Interface mutations in a minibinder against a bacterial MoaD/ThiS family protein

The starting design is a 92-residue helical minibinder that lays its third helix across the strands and adjoining loops of its target, a bacterial MoaD/ThiS family protein. All structures and binding effects described here are model predictions, not experimental findings.

Target sequence: MPEPQAAPTIAVRLTLFADLRRFESKGSNGPRTFAMSPGATVADLVAEAGVSPTEDVTVGLNGERATLDTALSEGDDVVLFSQMEGG

Starting design: SSREVERKVRELEALDREFYRYSGVILDLFERYGKGVYSLAMIRLIKLAAESERAFFRRRAESEDNRRAAEVATKILRKASEIERLLEKERQ

Predicted complex (target, then binder):
Amino acid sequence: MPEPQAAPTIAVRLTLFADLRRFESKGSNGPRTFAMSPGATVADLVAEAGVSPTEDVTVGLNGERATLDTALSEGDDVVLFSQMEGG
Amino acid sequence: SSREVERKVRELEALDREFYRYSGVILDLFERYGKGVYSLAMIRLIKLAAESERAFFRRRAESEDNRRAAEVATKILRKASEIERLLEKERQ
Repeated sequence: MPEPQAAPTIAVRLTLFADLRRFESKGSNGPRTFAMSPGATVADLVAEAGVSPTEDVTVGLNGERATLDTALSEGDDVVLFSQMEGG
Repeated sequence: SSREVERKVRELEALDREFYRYSGVILDLFERYGKGVYSLAMIRLIKLAAESERAFFRRRAESEDNRRAAEVATKILRKASEIERLLEKERQ
């Protein structure tokens, strides 16, 4: 009988670009690591990072385009971009 | 061709090293996923990062450093777009 893992969390990295960096802790440069519950989504990570839910964001996950509904896994690398593009 | 793609990737990497003096963020994508071999998906993410950084520094163009950062981000975007086009041809 396998033992259940105590306090199961997954480690996920998050990088914020451009204007989104205003939600980072002062002195932070580059990816931040978050402990998330298994089954957490990108949206959950965005909220955990303190990024306002009114931000229009584009999501990259492990080098590919993704969405806020995408489920996270151990070791995932998430990048967020602002969708503000001037004409 | 594969050789033209490789040359453009080296040019992109040189531009990213120049941009590092202002931001350093785009290079993190290169280090995590590519060691000189870049997928179409990776190049598309690099384009998005460069577009975002260009817009950020253009809105703050009062500073000479910020104007230079926007110029370098523009070059990164242009080079990544060239690579994207070549990779799309190879996929078809």

At the centre of the interface, binder Leu45, Leu48 and Ala49 gather around target Phe81, while binder Val25, Leu29 and Ala49 meet target Phe17. Charged pairs flank this patch. On one side, binder Arg32 pairs with target Asp77. On the other, binder Glu53 pairs with target Arg21, and binder Arg59 and Arg60 with target Asp19. Each variant is made from the current lead and compared with it.

Y33F removes the hydroxyl from binder Tyr33 in helix 2, which rests against target Asn62, Gly63 and Asp77 and hydrogen-bonds to the aspartate. The predicted effect on binding is a probable improvement, and the variant becomes the current lead. Phe33 holds no steady contact in this model, but binder Leu27 now meets target Phe17, binder Met42 meets target Gly63, and binder Gly24 forms a backbone hydrogen bond to target Asn29. The gain may come from this resettling of the wider interface.

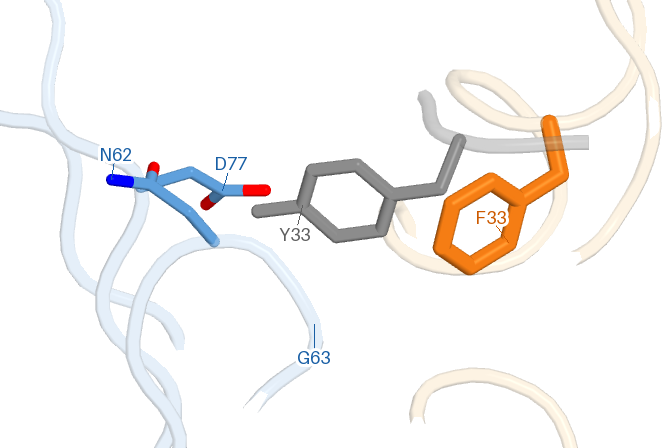
Y33F with target Asn62, Gly63 and Asp77, showing the old side chain in gray, the new one in orange and target residues in blue. Dashes in these pictures mark polar contacts in a single prediction; the text counts only contacts that most of the models share.

L48E puts a carboxylate in helix 3, where binder Leu48 lies against target Phe81. It would seem that this leaves predicted affinity lower, and the lead stands. Glu48 still touches Phe81 and forms a salt bridge with target Arg65, but the new contacts of binder Gly24 and Leu27 disappear, as does the packing of binder Glu53 on target Ala18. The added ion pair apparently does not repay these losses.

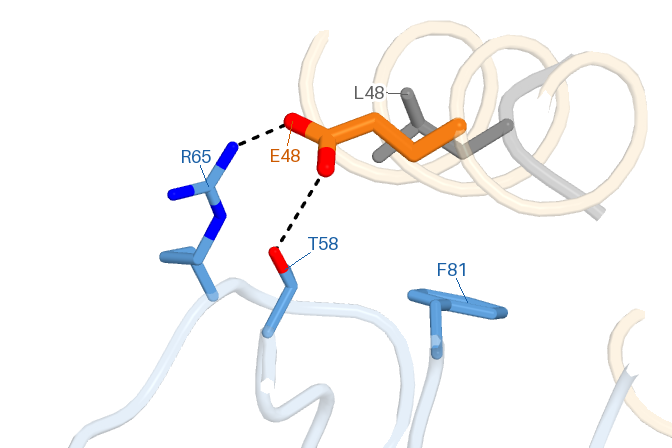
L48E with target Thr58, Arg65 and Phe81.

A41Q enlarges binder Ala41, which sits in helix 3 against target Glu64, and R60A removes the loop arginine paired with target Asp19. Against the current lead, this variant is predicted to bind far more weakly and is set aside. The model cannot place it reliably on the target. Crowding at position 41 and loss of the salt bridge are both plausible causes, and they cannot be separated here.

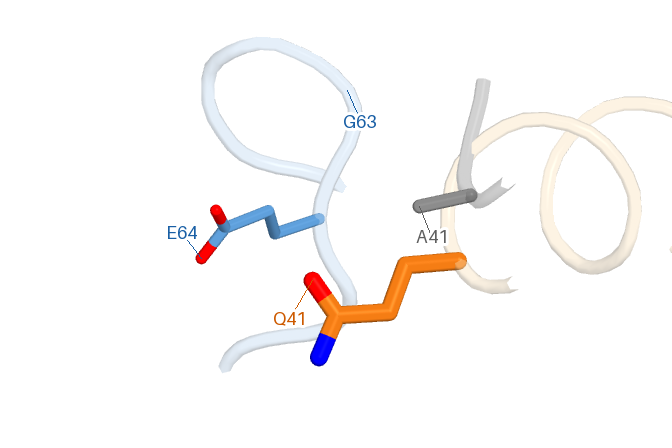
A41Q with target Gly63 and Glu64.

F57L and R60N change binder Phe57, a helix 3 residue that only grazes target Arg21, and the same arginine paired with target Asp19. Modelled binding is tentatively reduced, so neither is kept. Neither new side chain holds a steady contact, and binder Met42 leaves target Gly63. The missing positive charge would fit both variants at position 60, although each carries a second mutation.

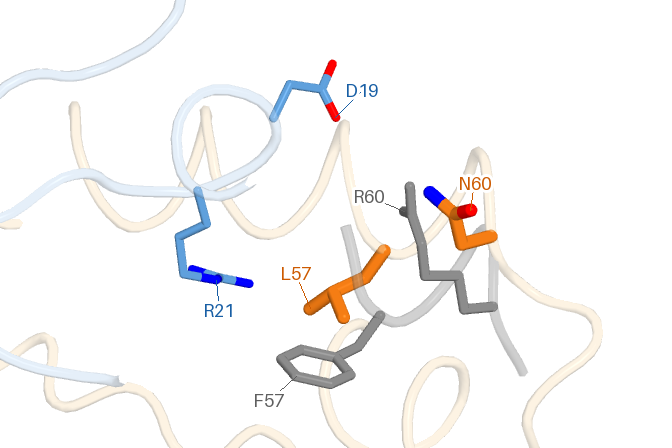
F57L and R60N with target Asp19 and Arg21.

L45E and L48F replace neighbouring leucines on helix 3. Binder Leu45 covers target Gly60, Gly63, Glu64 and Phe81, and binder Leu48 also touches Phe81. Together the mutations greatly weaken predicted binding and are discarded. No dependable bound arrangement emerges. Burying a carboxylate at position 45 is a likely cost, but the larger ring at 48 may contribute.

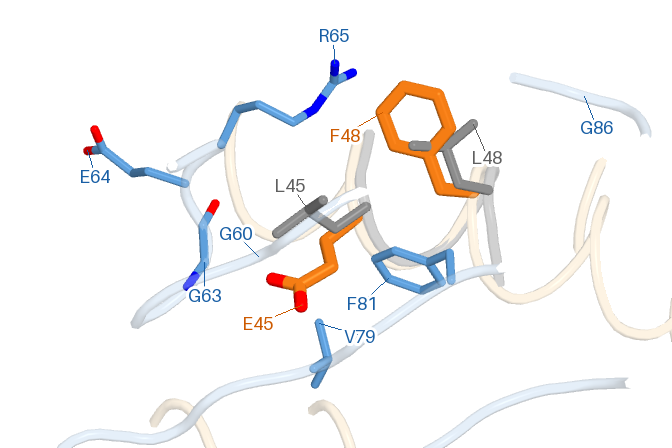
L45E and L48F with target residues including Gly60, Gly63, Glu64, Arg65 and Phe81.

L48E next appears with A49I, changing both the binder leucine on target Phe81 and the adjacent alanine, which touches target Phe17 and Phe81. This variant is a keeper, predicted to bind better, and both mutations enter the current lead. Glu48 lies against target Arg65 and Phe81 and forms a salt bridge with the arginine, while Ile49 contacts both aromatic rings. Binder Met42 loses target Gly63. Since L48E alone is unfavourable, the comparison points to A49I, whose larger side chain probably fills the space by the rings more completely.

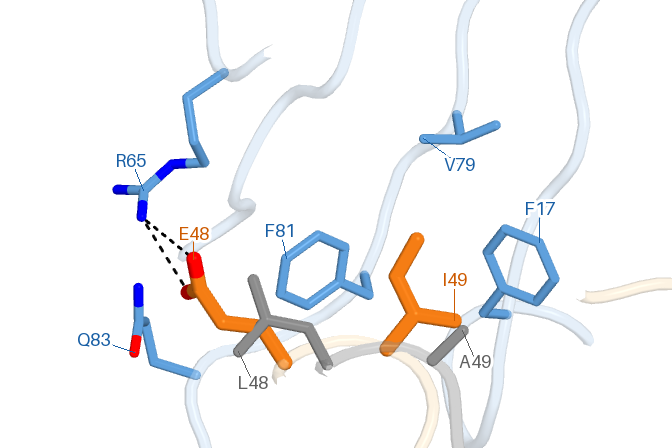
L48E and A49I with target Phe17, Arg65, Val79, Phe81 and Gln83.

E53Y replaces binder Glu53 in helix 3, which touches target Phe17 and Ala18, hydrogen-bonds to the Ala18 backbone and pairs with target Arg21. The computed result is a probable severe impairment, and Glu53 stays. The variant has no convincing placement on the target. Tyrosine lacks the charge for the salt bridge and may fit poorly where the carboxylate meets the backbone.

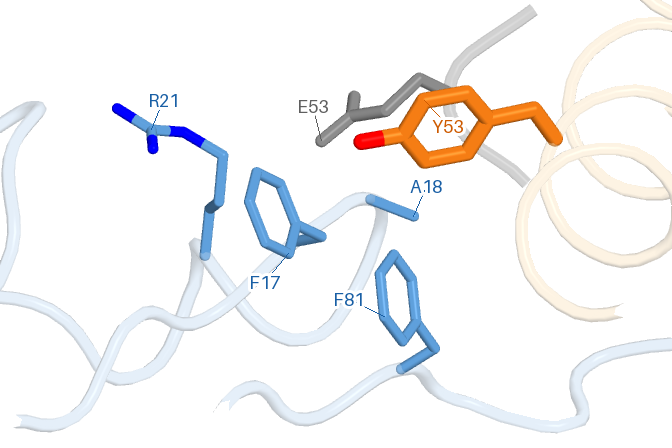
E53Y with target Phe17, Ala18, Arg21 and Phe81.

L45W introduces an indole at binder Leu45, which in the current lead contacts target Gly60, Gly63, Glu64, Arg65 and Phe81. It would seem to leave predicted affinity far lower, and it is not retained. Trp45 keeps the glycines and Phe81 but exchanges Glu64 and Arg65 for target Thr58 and Val79. Binder Ala41 also loses target Glu64. The ring is probably too large to let the helix sit closely against this target loop.

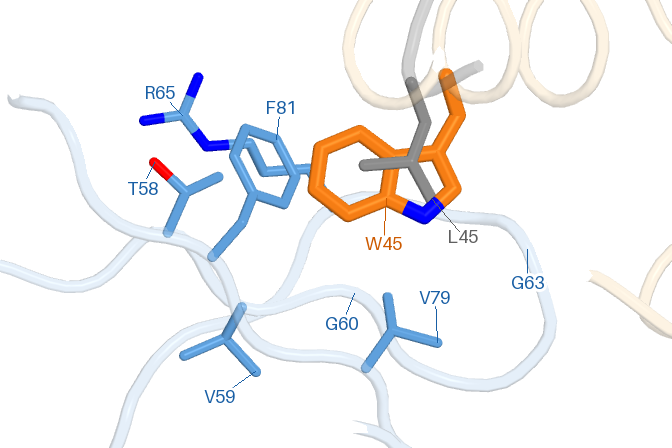
L45W with target residues including Thr58, Gly60, Gly63, Val79 and Phe81.

L27K puts a charge in the binder loop where Leu27 touches target Phe17, and E48D shortens the glutamate lying against target Arg65 and Phe81. The variant is expected to bind more weakly than the current lead, which remains in place. Lys27 has no steady contact. Asp48 keeps the salt bridge and the Phe81 contact but no longer packs along Arg65, and binder Arg32 comes against target Arg13. Reduced nonpolar contact at either mutated site could explain the decline.

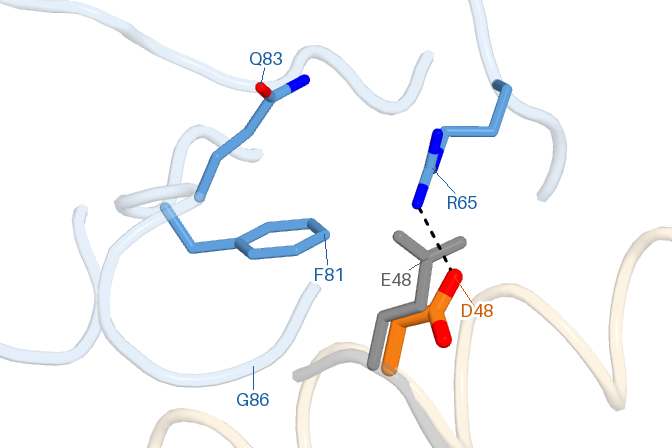
E48D with target Arg65, Phe81, Gln83 and Gly86.

L45Q places an amide of similar size where binder Leu45 spans the target glycines, Glu64, Arg65 and Phe81. Predicted binding appears sharply reduced, and the leucine is retained. Gln45 hydrogen-bonds to the backbone of target Glu64 but packs only against target Gly63. A polar bond seems a poor exchange for the leucine's broad nonpolar fit.

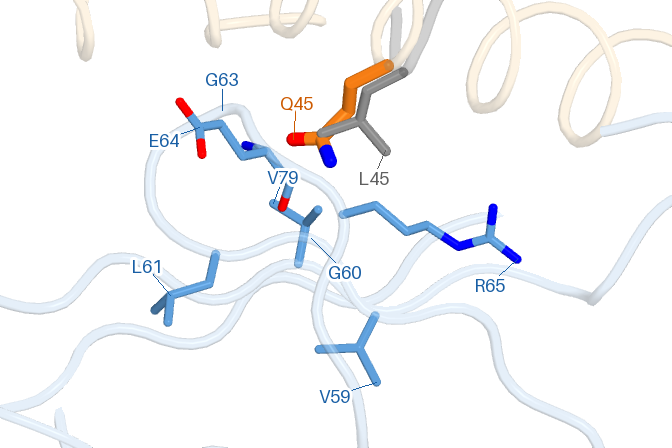
L45Q with target residues including Gly60, Gly63, Glu64 and Arg65.

E48V substitutes a short, branched side chain for binder Glu48, the partner of target Arg65 and Phe81. The mutation greatly weakens modelled binding and is not carried forward. Val48 touches only Phe81, and binder Leu27 loses target Phe17. Valine probably falls short because it offers neither the charge of glutamate nor the reach of leucine.

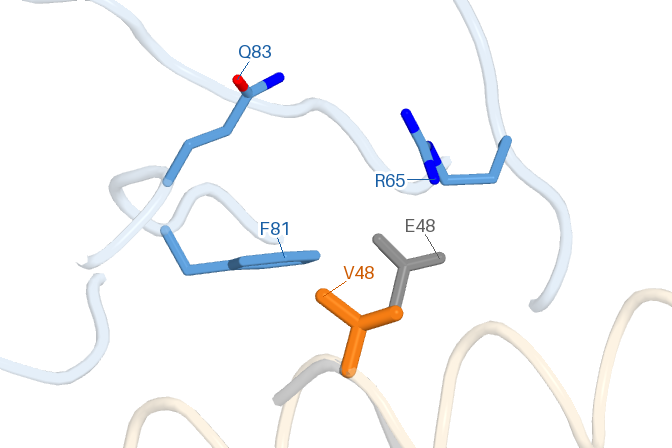
E48V with target Arg65, Phe81 and Gln83.

L27I and E48W alter the binder loop leucine on target Phe17 and the glutamate paired with target Arg65. This variant is dropped, as it is predicted to bind worse. Trp48 lies against target Arg65 and Phe81 without a salt bridge, and Ile27 makes no lasting contact. The lead's contacts between binder Phe33 and target Asp77, and between binder Leu45 and target Arg65, are also lost. Either mutation could be responsible.

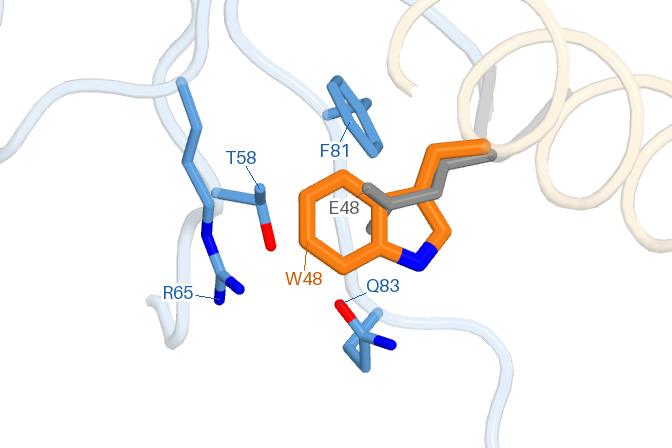
E48W with target Thr58, Arg65, Phe81 and Gln83.

L45H sets a polar ring where binder Leu45 covers target Phe81 and the surface around Gly60 and Gly63. The prediction is a probable large impairment, and the lead is unchanged. His45 retains only target Gly63 and Phe81, the binder shifts on the target, and binder Phe33 loses target Asp77. With the other replacements at position 45, this suggests that both the shape and the nonpolar character of leucine matter.

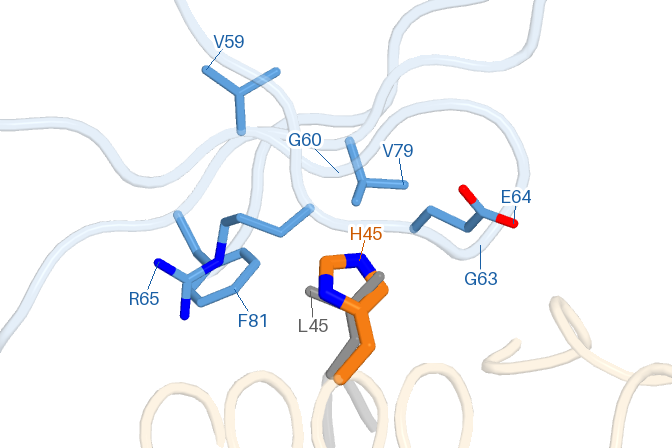
L45H with target residues including Gly60, Gly63, Glu64, Arg65 and Phe81.

E53Q neutralises binder Glu53, the partner of target Arg21 and the Ala18 backbone, while nearly preserving its shape. It would seem that computed affinity ends up far lower, so the glutamate remains. The model finds no trustworthy bound position. Because glutamine and tyrosine both fare so poorly, loss of the carboxylate is a likelier explanation than size.

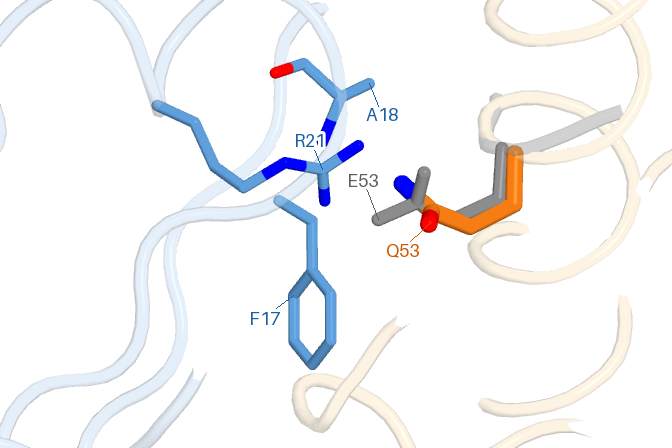
E53Q, with the variant laid onto the earlier design's pose, beside target Phe17, Ala18 and Arg21.

I49G removes the side chain with which binder Ile49 meets target Phe17 and Phe81. Relative to the current lead, the variant is predicted to bind much more weakly and is rejected. Gly49 only brushes the rings. The trend from glycine through alanine to isoleucine supports a need to fill this space, and glycine may also destabilise helix 3.

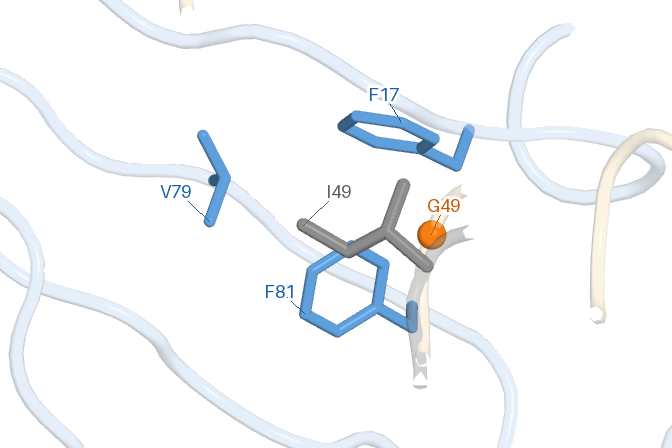
I49G with target Phe17, Val79 and Phe81.

R68K exchanges one positive side chain for another in helix 4, where binder Arg68 has no steady contact with the target. Predicted binding is tentatively improved, and the variant becomes the current lead. Lys68 makes no steady contact either, so the interface contacts do not explain the gain.

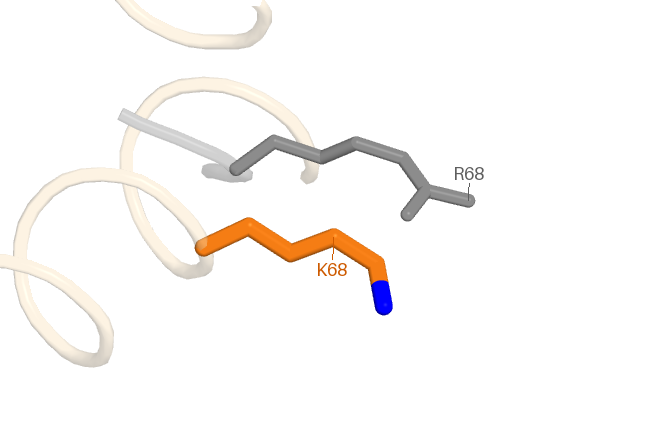
R68K, with no target residue close enough to be drawn.

R32Q and F33W change adjacent residues of helix 2. Binder Arg32 hydrogen-bonds to target Thr15 and pairs with target Asp77, and in this lead binder Phe33 rests on target Asn62, Gly63, Asp77 and Val79. The mutations greatly weaken predicted binding and are not adopted. Gln32 holds only a hydrogen bond to Asp77, and Trp33 has no stable contact. Binder Met42 regains target Gly63, while binder Glu53 stops packing against target Ala18. The lost charge, the bulkier ring or both may be the cause.

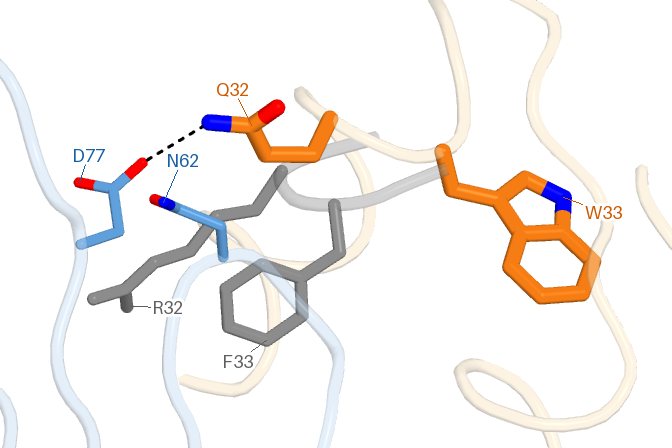
R32Q and F33W, with the old binder laid onto the new pose, beside target Asn62 and Asp77.

The best design overall carries Y33F, L48E, A49I and R68K. It is predicted to bind far better than the starting design, and its interface is modelled with confidence.

Final design: SSREVERKVRELEALDREFYRYSGVILDLFERFGKGVYSLAMIRLIKEIAESERAFFRRRAESEDNRKAAEVATKILRKASEIERLLEKERQ

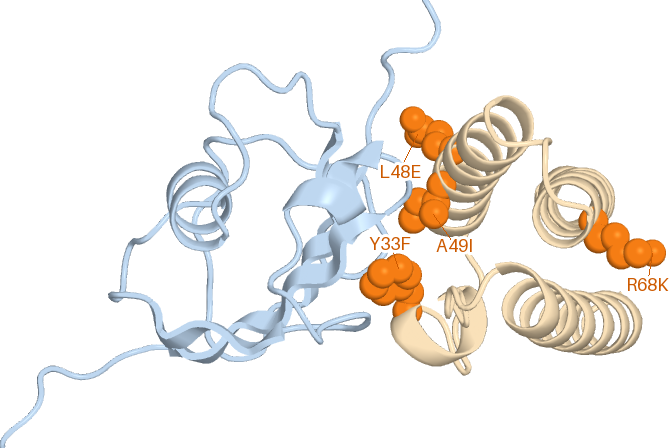
The whole final complex, with the target in pale blue, the binder in pale orange and side chains that differ from the start as orange spheres.

The predictions favour a binder that covers target Phe17, Phe81 and the nearby glycines with closely fitting aliphatic side chains. Binder position 45 does best with leucine, and position 49 does better with isoleucine than with alanine or glycine. Beside this core, position 53 calls for glutamate to engage target Arg21 and the Ala18 backbone. At binder position 48, glutamate reaches both target Arg65 and Phe81 and far outperforms valine alongside Ile49, although it is not shown to be better than the original leucine.

At the edges, the predictions prefer phenylalanine to tyrosine at binder position 33 and, for no evident structural reason, lysine to arginine at 68. They also support keeping binder Leu27 on target Phe17, binder Arg32 on target Asp77 and binder Arg60 on target Asp19, though that evidence comes only from paired mutations. The clearest changes to avoid are a polar or oversized side chain at 45, a short nonpolar one at 48, an empty space at 49 and loss of the negative charge at 53.